A phenylalanine sits in a loop just past a helix of 7,8-dihydroneopterin aldolase from a candidate division Zixibacteria bacterium. That loop, the helix and the neighboring strands form the site for our 93-residue minibinder.

The target, possibly one domain of the enzyme: MADKIKVSNMVFYAYHGTSSAERKTGNRFEVDVEVQADLSKAAKSDKLADTISYTRIYHMTNELFSFKKYNLIEKVGYLLADKIMEEFSPEKVTIRIRKKIPPIPGNLDHVEIEIEKP

The starting binder: GKEELLKKYEKMEDLALYVLKNGGERTEEVIEKLREIIKFIKENNMPEILLDMAYSLRNMFKYLLYYLKDDFSEEMKEVVSRHLKNFKDEIKQ

The predicted pose of the binder on its target:
Amino acid sequence: MADKIKVSNMVFYAYHGTSSAERKTGNRFEVDVEVQADLSKAAKSDKLADTISYTRIYHMTNELFSFKKYNLIEKVGYLLADKIMEEFSPEKVTIRIRKKIPPIPGNLDHVEIEIEKP
Amino acid sequence: GKEELLKKYEKMEDLALYVLKNGGERTEEVIEKLREIIKFIKENNMPEILLDMAYSLRNMFKYLLYYLKDDFSEEMKEVVSRHLKNFKDEIKQ
Repeated sequence: MADKIKVSNMVFYAYHGTSSAERKTGNRFEVDVEVQADLSKAAKSDKLADTISYTRIYHMTNELFSFKKYNLIEKVGYLLADKIMEEFSPEKVTIRIRKKIPPIPGNLDHVEIEIEKP
Repeated sequence: GKEELLKKYEKMEDLALYVLKNGGERTEEVIEKLREIIKFIKENNMPEILLDMAYSLRNMFKYLLYYLKDDFSEEMKEVVSRHLKNFKDEIKQ
């Protein structure tokens, strides 16, 4: 089954990081969540209860990124993936987290991790 | 520019501080003030960091409005307070 719900480019100004500057002043983070699940039941019933709530996915993401503080974006990504798997039992969840890089000698836009579960 | 944005920020800040002290009853008012601030930032082509900070604050108050309902936790209030201070400081730069 290839049906997906995508919540794309959720932007958070947050304090995740290992350096004191990151933890004190924060950074811009961009988050994608893709949930693979059979959407045909919701398509037939036209009922909200038969789909996976993208609003709930947003709130789960917001809780972790806005109100918690972690050293590694890998940790945040795994926690988010685990929460989504636990709450919705989808076929697959994919989390992408982009962290803007401080000015450095080099040409890049961001660092991105991608986490897939199972 | 910055002076007018600071005046809008200060009105939003008053409401936000009220919510932090008294709970979430007036949270929609804070969100509306943040919508006005976001609009102002976009219309005046101000630095993207200001927009990011305004959106982050709006995310926090939307979480209170739609999910928590009653009040932030004490830990969350500290985070919101830090965001408010950092936004004000950034506006003044």

Nothing here is measured in a lab: structures and outcomes alike are computed. Each trial makes substitutions in the best binder so far, the incumbent.

Problem: What does K62S do in the binder's third helix?

Solution: It is expected to enhance affinity, and becomes the incumbent. The lysine only grazes target H59, and serine makes no lasting contact. Binder Y66 now rests against H59, so the shorter side chain may be making room for it.

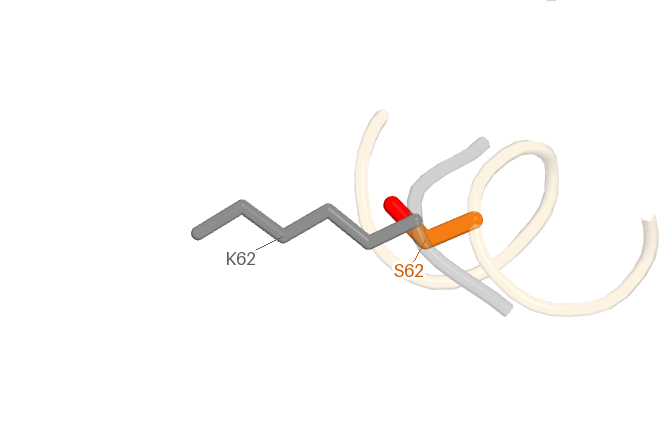
K62S, with no target residue near enough to draw; close-ups show old side chains in gray, new ones in orange and target residues in blue. Each close-up shows one of several predicted models, with close polar atoms joined by dashes; the text goes by what most predictions agree on, which may be fewer bonds.

Problem: How does D52Y+S56T fare in the same helix?

Solution: Predicted affinity holds steady, and the incumbent stays. Tyrosine gives up the aspartate's salt bridge to target R28 but spreads over V11, Y13 and R28 and hydrogen-bonds to E30. Threonine keeps serine's bond to the target's Y13 backbone. Gains and losses may cancel.

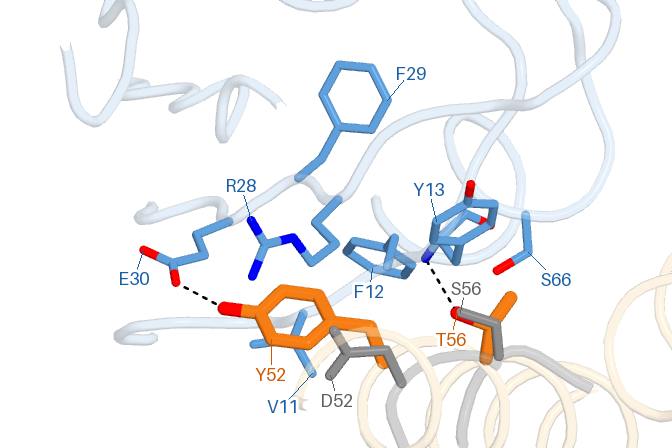
D52Y+S56T beside target V11, Y13, R28 and E30.

Problem: What about S56Q?

Solution: It is predicted to be helpful, and is kept. Glutamine preserves the packing and backbone hydrogen bond at target Y13 while adding a bond to target S66. Its longer amide side chain apparently ties strand and helix together.

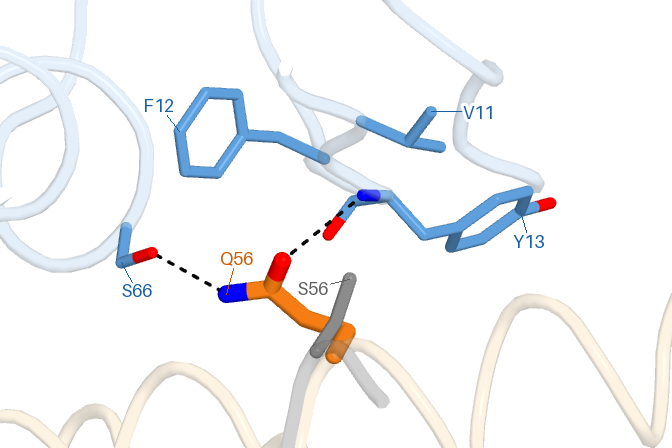
S56Q with target Y13 and S66.

Problem: What follows from I49F+Q56N+V79T, spanning the third and fourth helices?

Solution: Predicted affinity decreases, so the set is dropped. Phenylalanine only brushes target Y13, where isoleucine packed. Asparagine keeps glutamine's hydrogen bonds, but binder N59 loses its hold on target V11 and F12. Position 79 remains marginal. No single substitution can be blamed.

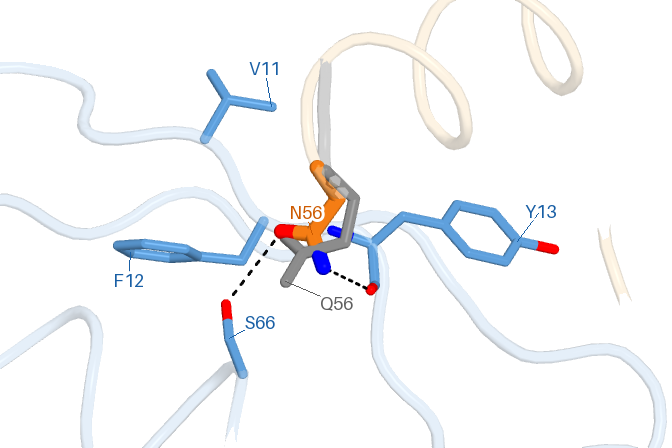
Q56N among target V11, F12, Y13 and S66.

Problem: Does R82H, in the fourth helix, change anything?

Solution: It is predicted to be harmless but no improvement, so arginine stays. Histidine settles against target Y15, whereas arginine has no stable partner at this stage. An extra contact need not mean a better design.

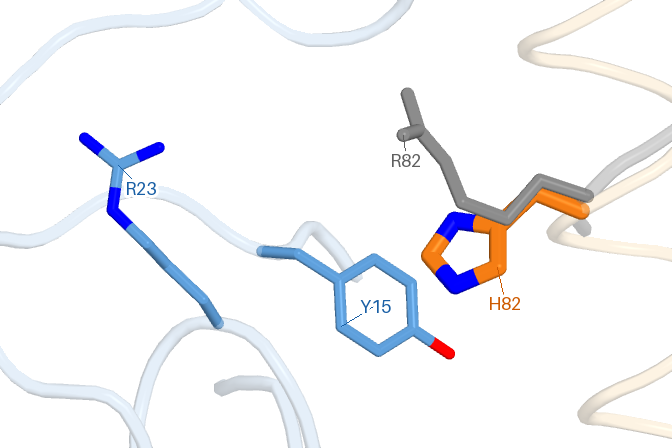
R82H near target Y15 and R23.

Problem: What happens with D52L+Q56D+Y67H?

Solution: The combination is expected to reduce affinity sharply, and is discarded. Leucine cannot form the salt bridge to target R28, aspartate loses glutamine's bonds to Y13 and S66, and histidine scarcely reaches R56 and H59, where tyrosine lay. Any of these losses could contribute.

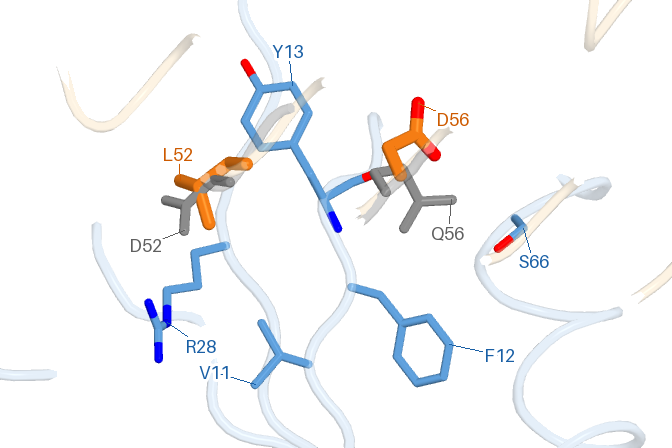
D52L and Q56D with target Y13, R28 and S66.

Problem: How does Q56H perform?

Solution: It is predicted to be very harmful, and glutamine stays. The model cannot place this binder with confidence, leaving no contacts to interpret. Perhaps a rigid ring cannot reach both target Y13 and S66 as glutamine does.

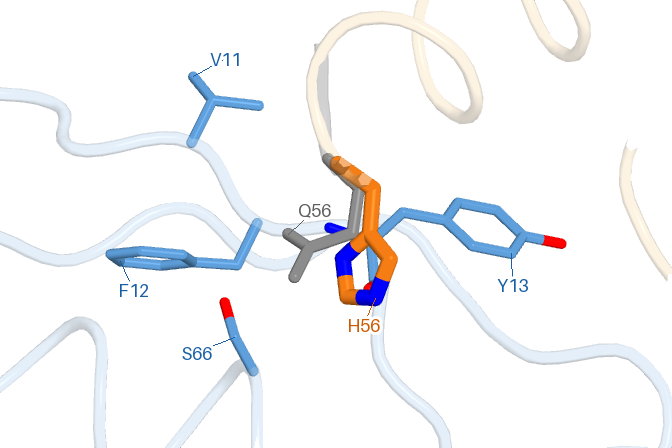
Q56H with target Y13 and S66.

Problem: What is the effect of F72Q, in a binder loop?

Solution: Predicted affinity is about unchanged, and the incumbent stands. Phenylalanine's packing against target F67 disappears and glutamine offers no replacement, suggesting that this contact is dispensable.

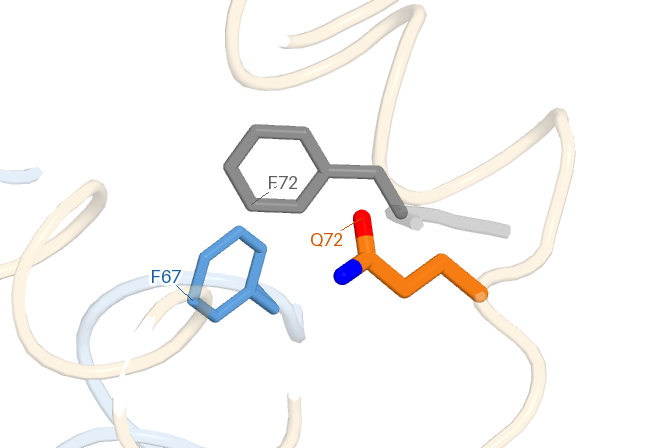
F72Q beside target F67.

Problem: Where does Q56N+Y63Q lead?

Solution: Predicted affinity decreases, and neither is kept. Q63 makes hydrogen bonds to target H59 and N62, but gives up the ring that lay along the target helix and touched E63. N56 retains its bonds, while binder N59 again leaves target F12. Either the missing ring or the shorter amide could be responsible.

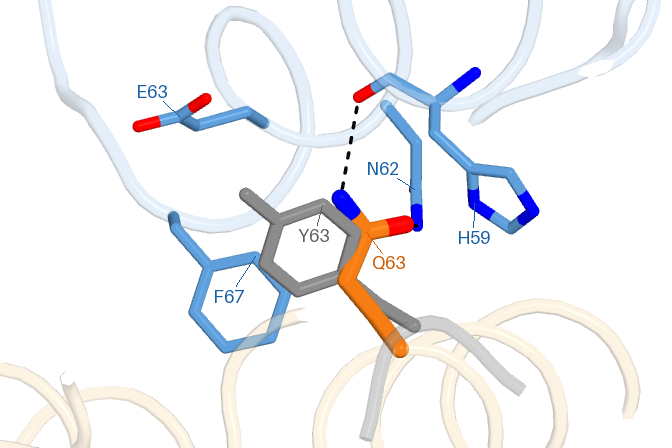
Y63Q against target H59, N62, E63 and F67.

Problem: What does I49A do in the third helix?

Solution: It is expected to reduce affinity, so isoleucine stays. Alanine no longer reaches target Y13, and a methyl group is probably too little cover for that ring.

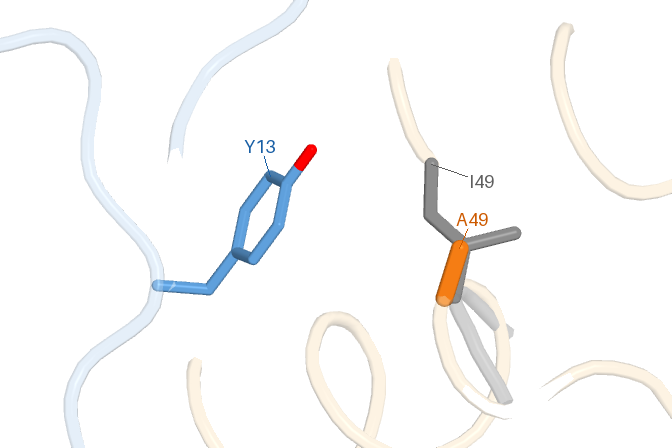
I49A next to target Y13.

Problem: And I49V+L64F?

Solution: Predicted affinity increases, giving a new incumbent. Valine still packs against target Y13. F64 reaches target F67, which leucine did not steadily do, while binder F72 lets go of it. The new aromatic pairing is a plausible cause, though the substitutions are not tested separately.

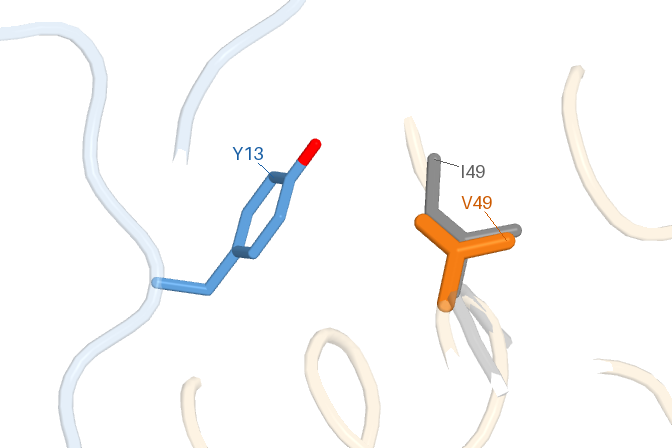
I49V next to target Y13.

Problem: What comes of Y66W+V79K+R82M?

Solution: The trio is predicted to be harmful, and is set aside. Tryptophan keeps target T55 and H59 but loses R56. Lysine still meets target F67, though it brings a charge to a hydrophobic ring. Methionine keeps target Y15 but cannot make the hydrogen bond that arginine now donates to the R23 backbone. The costs cannot be separated.

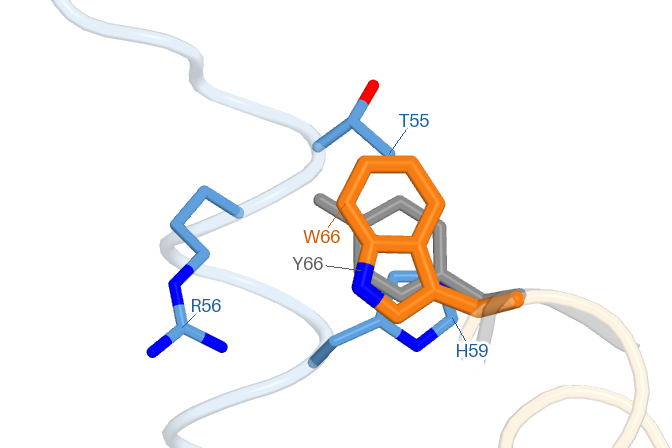
Y66W with target T55, R56 and H59.

Problem: How does M76Q fare in the fourth helix?

Solution: It is expected to reduce affinity, so methionine stays. Both side chains pack against target F67, but binder Y67 loses touch with target H59. A polar amide may suit the ring less well in these surroundings.

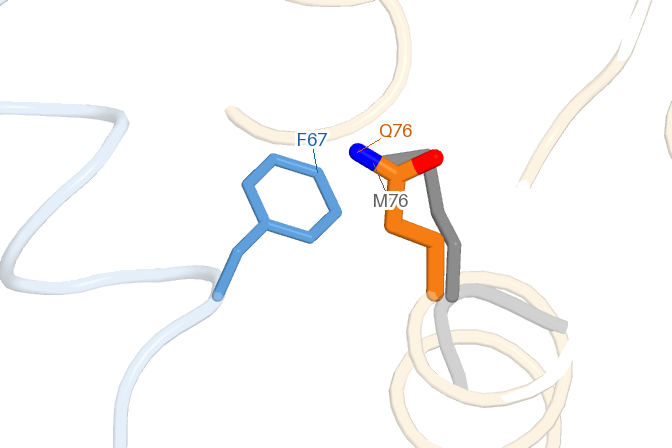
M76Q beside target F67.

Problem: What about Q56E?

Solution: Predicted affinity decreases, and glutamine is retained. Glutamate keeps the same contacts, but binder N59 shifts from target V11 and F12 toward S66. A negative charge may be costly here, and similar shape evidently does not guarantee similar behavior.

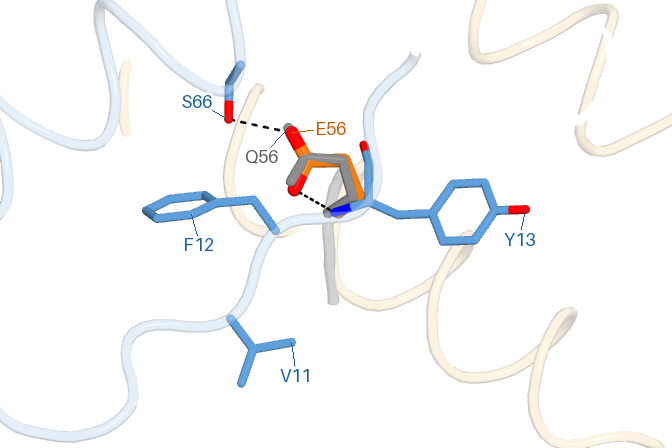
Q56E among target V11, F12, Y13 and S66.

Problem: What does R82H+N86A do in the fourth helix?

Solution: The pair is predicted to be harmful, and is dropped. Histidine removes a positive charge near target K69 but loses the bond to the R23 backbone. Alanine forfeits asparagine's hydrogen bond to target Y15. The earlier neutral R82H might point to N86A, but arginine had no steady contacts then, so either could matter.

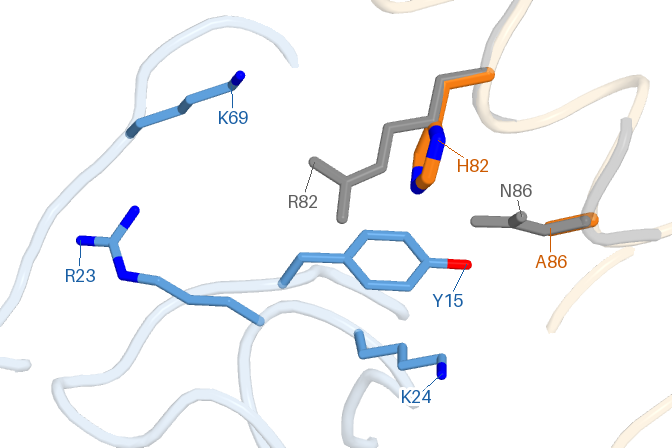
R82H+N86A near target Y15, R23, K24 and K69.

Problem: What results from G1M+M76Q+V79M?

Solution: The set is expected to enhance affinity, and becomes the incumbent. M79 spans target Y15 and F67, where valine touched only F67. Q76 stays on F67, binder E75 gains target F67 and K68, and binder V49 leaves target Y13. Position 1 makes no lasting contact either way. Since M76Q alone was unfavorable, M79 is the likeliest contributor, although no trial isolates it.

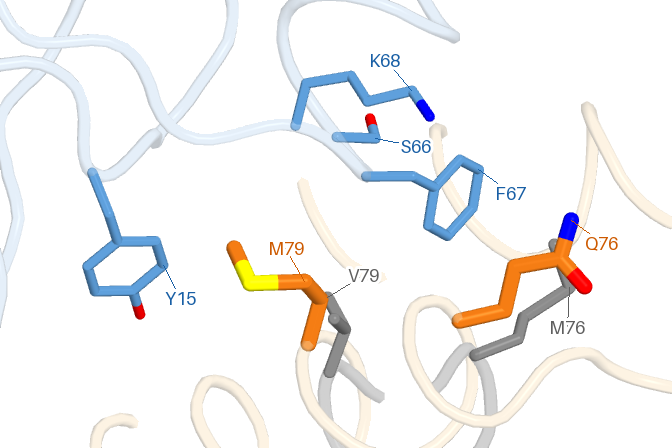
V79M and M76Q with target Y15, S66, F67 and K68.

That last incumbent is the best design overall, carrying G1M+I49V+S56Q+K62S+L64F+M76Q+V79M. It is predicted to bind far better than the start, with a confidently modelled interface.

The final binder: MKEELLKKYEKMEDLALYVLKNGGERTEEVIEKLREIIKFIKENNMPEVLLDMAYQLRNMFSYFLYYLKDDFSEEQKEMVSRHLKNFKDEIKQ

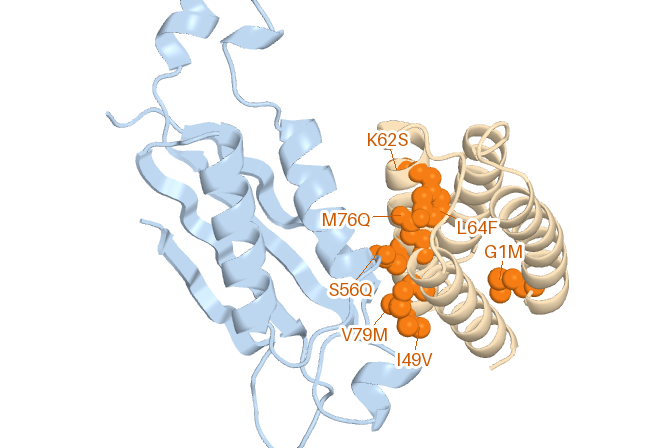
The final complex, with the target in pale blue, the binder in pale orange and side chains that differ from the start as orange spheres.

So what does this target want? The predictions favor a neutral, flexible amide at binder position 56, linking the target's Y13 backbone to S66, with N59 bonded to the neighboring strand. Histidine and glutamate at 56 are best avoided, and aspartate and asparagine appear only in unfavorable combinations.

They also favor nonpolar cover for the target's rings: binder M53 on Y13, binder M60, Y63 and F64 around F67, and binder M79 reaching both F67 and Y15. The F72 ring seems optional. Position 49 does better with a medium branched side chain than with alanine, although its contact fades in the final design.

Along the target helix, the favored design lays tyrosines at 63, 66 and 67, with a small serine rather than lysine at 62. At the edges, it keeps salt bridges from binder D52 to target R28 and binder E75 to target K68, plus hydrogen bonds from binder R82, H83 and N86 around target Y15, R23 and K24. These tyrosines and edge residues are less individually tested, but the predictions give no reason to trade them away.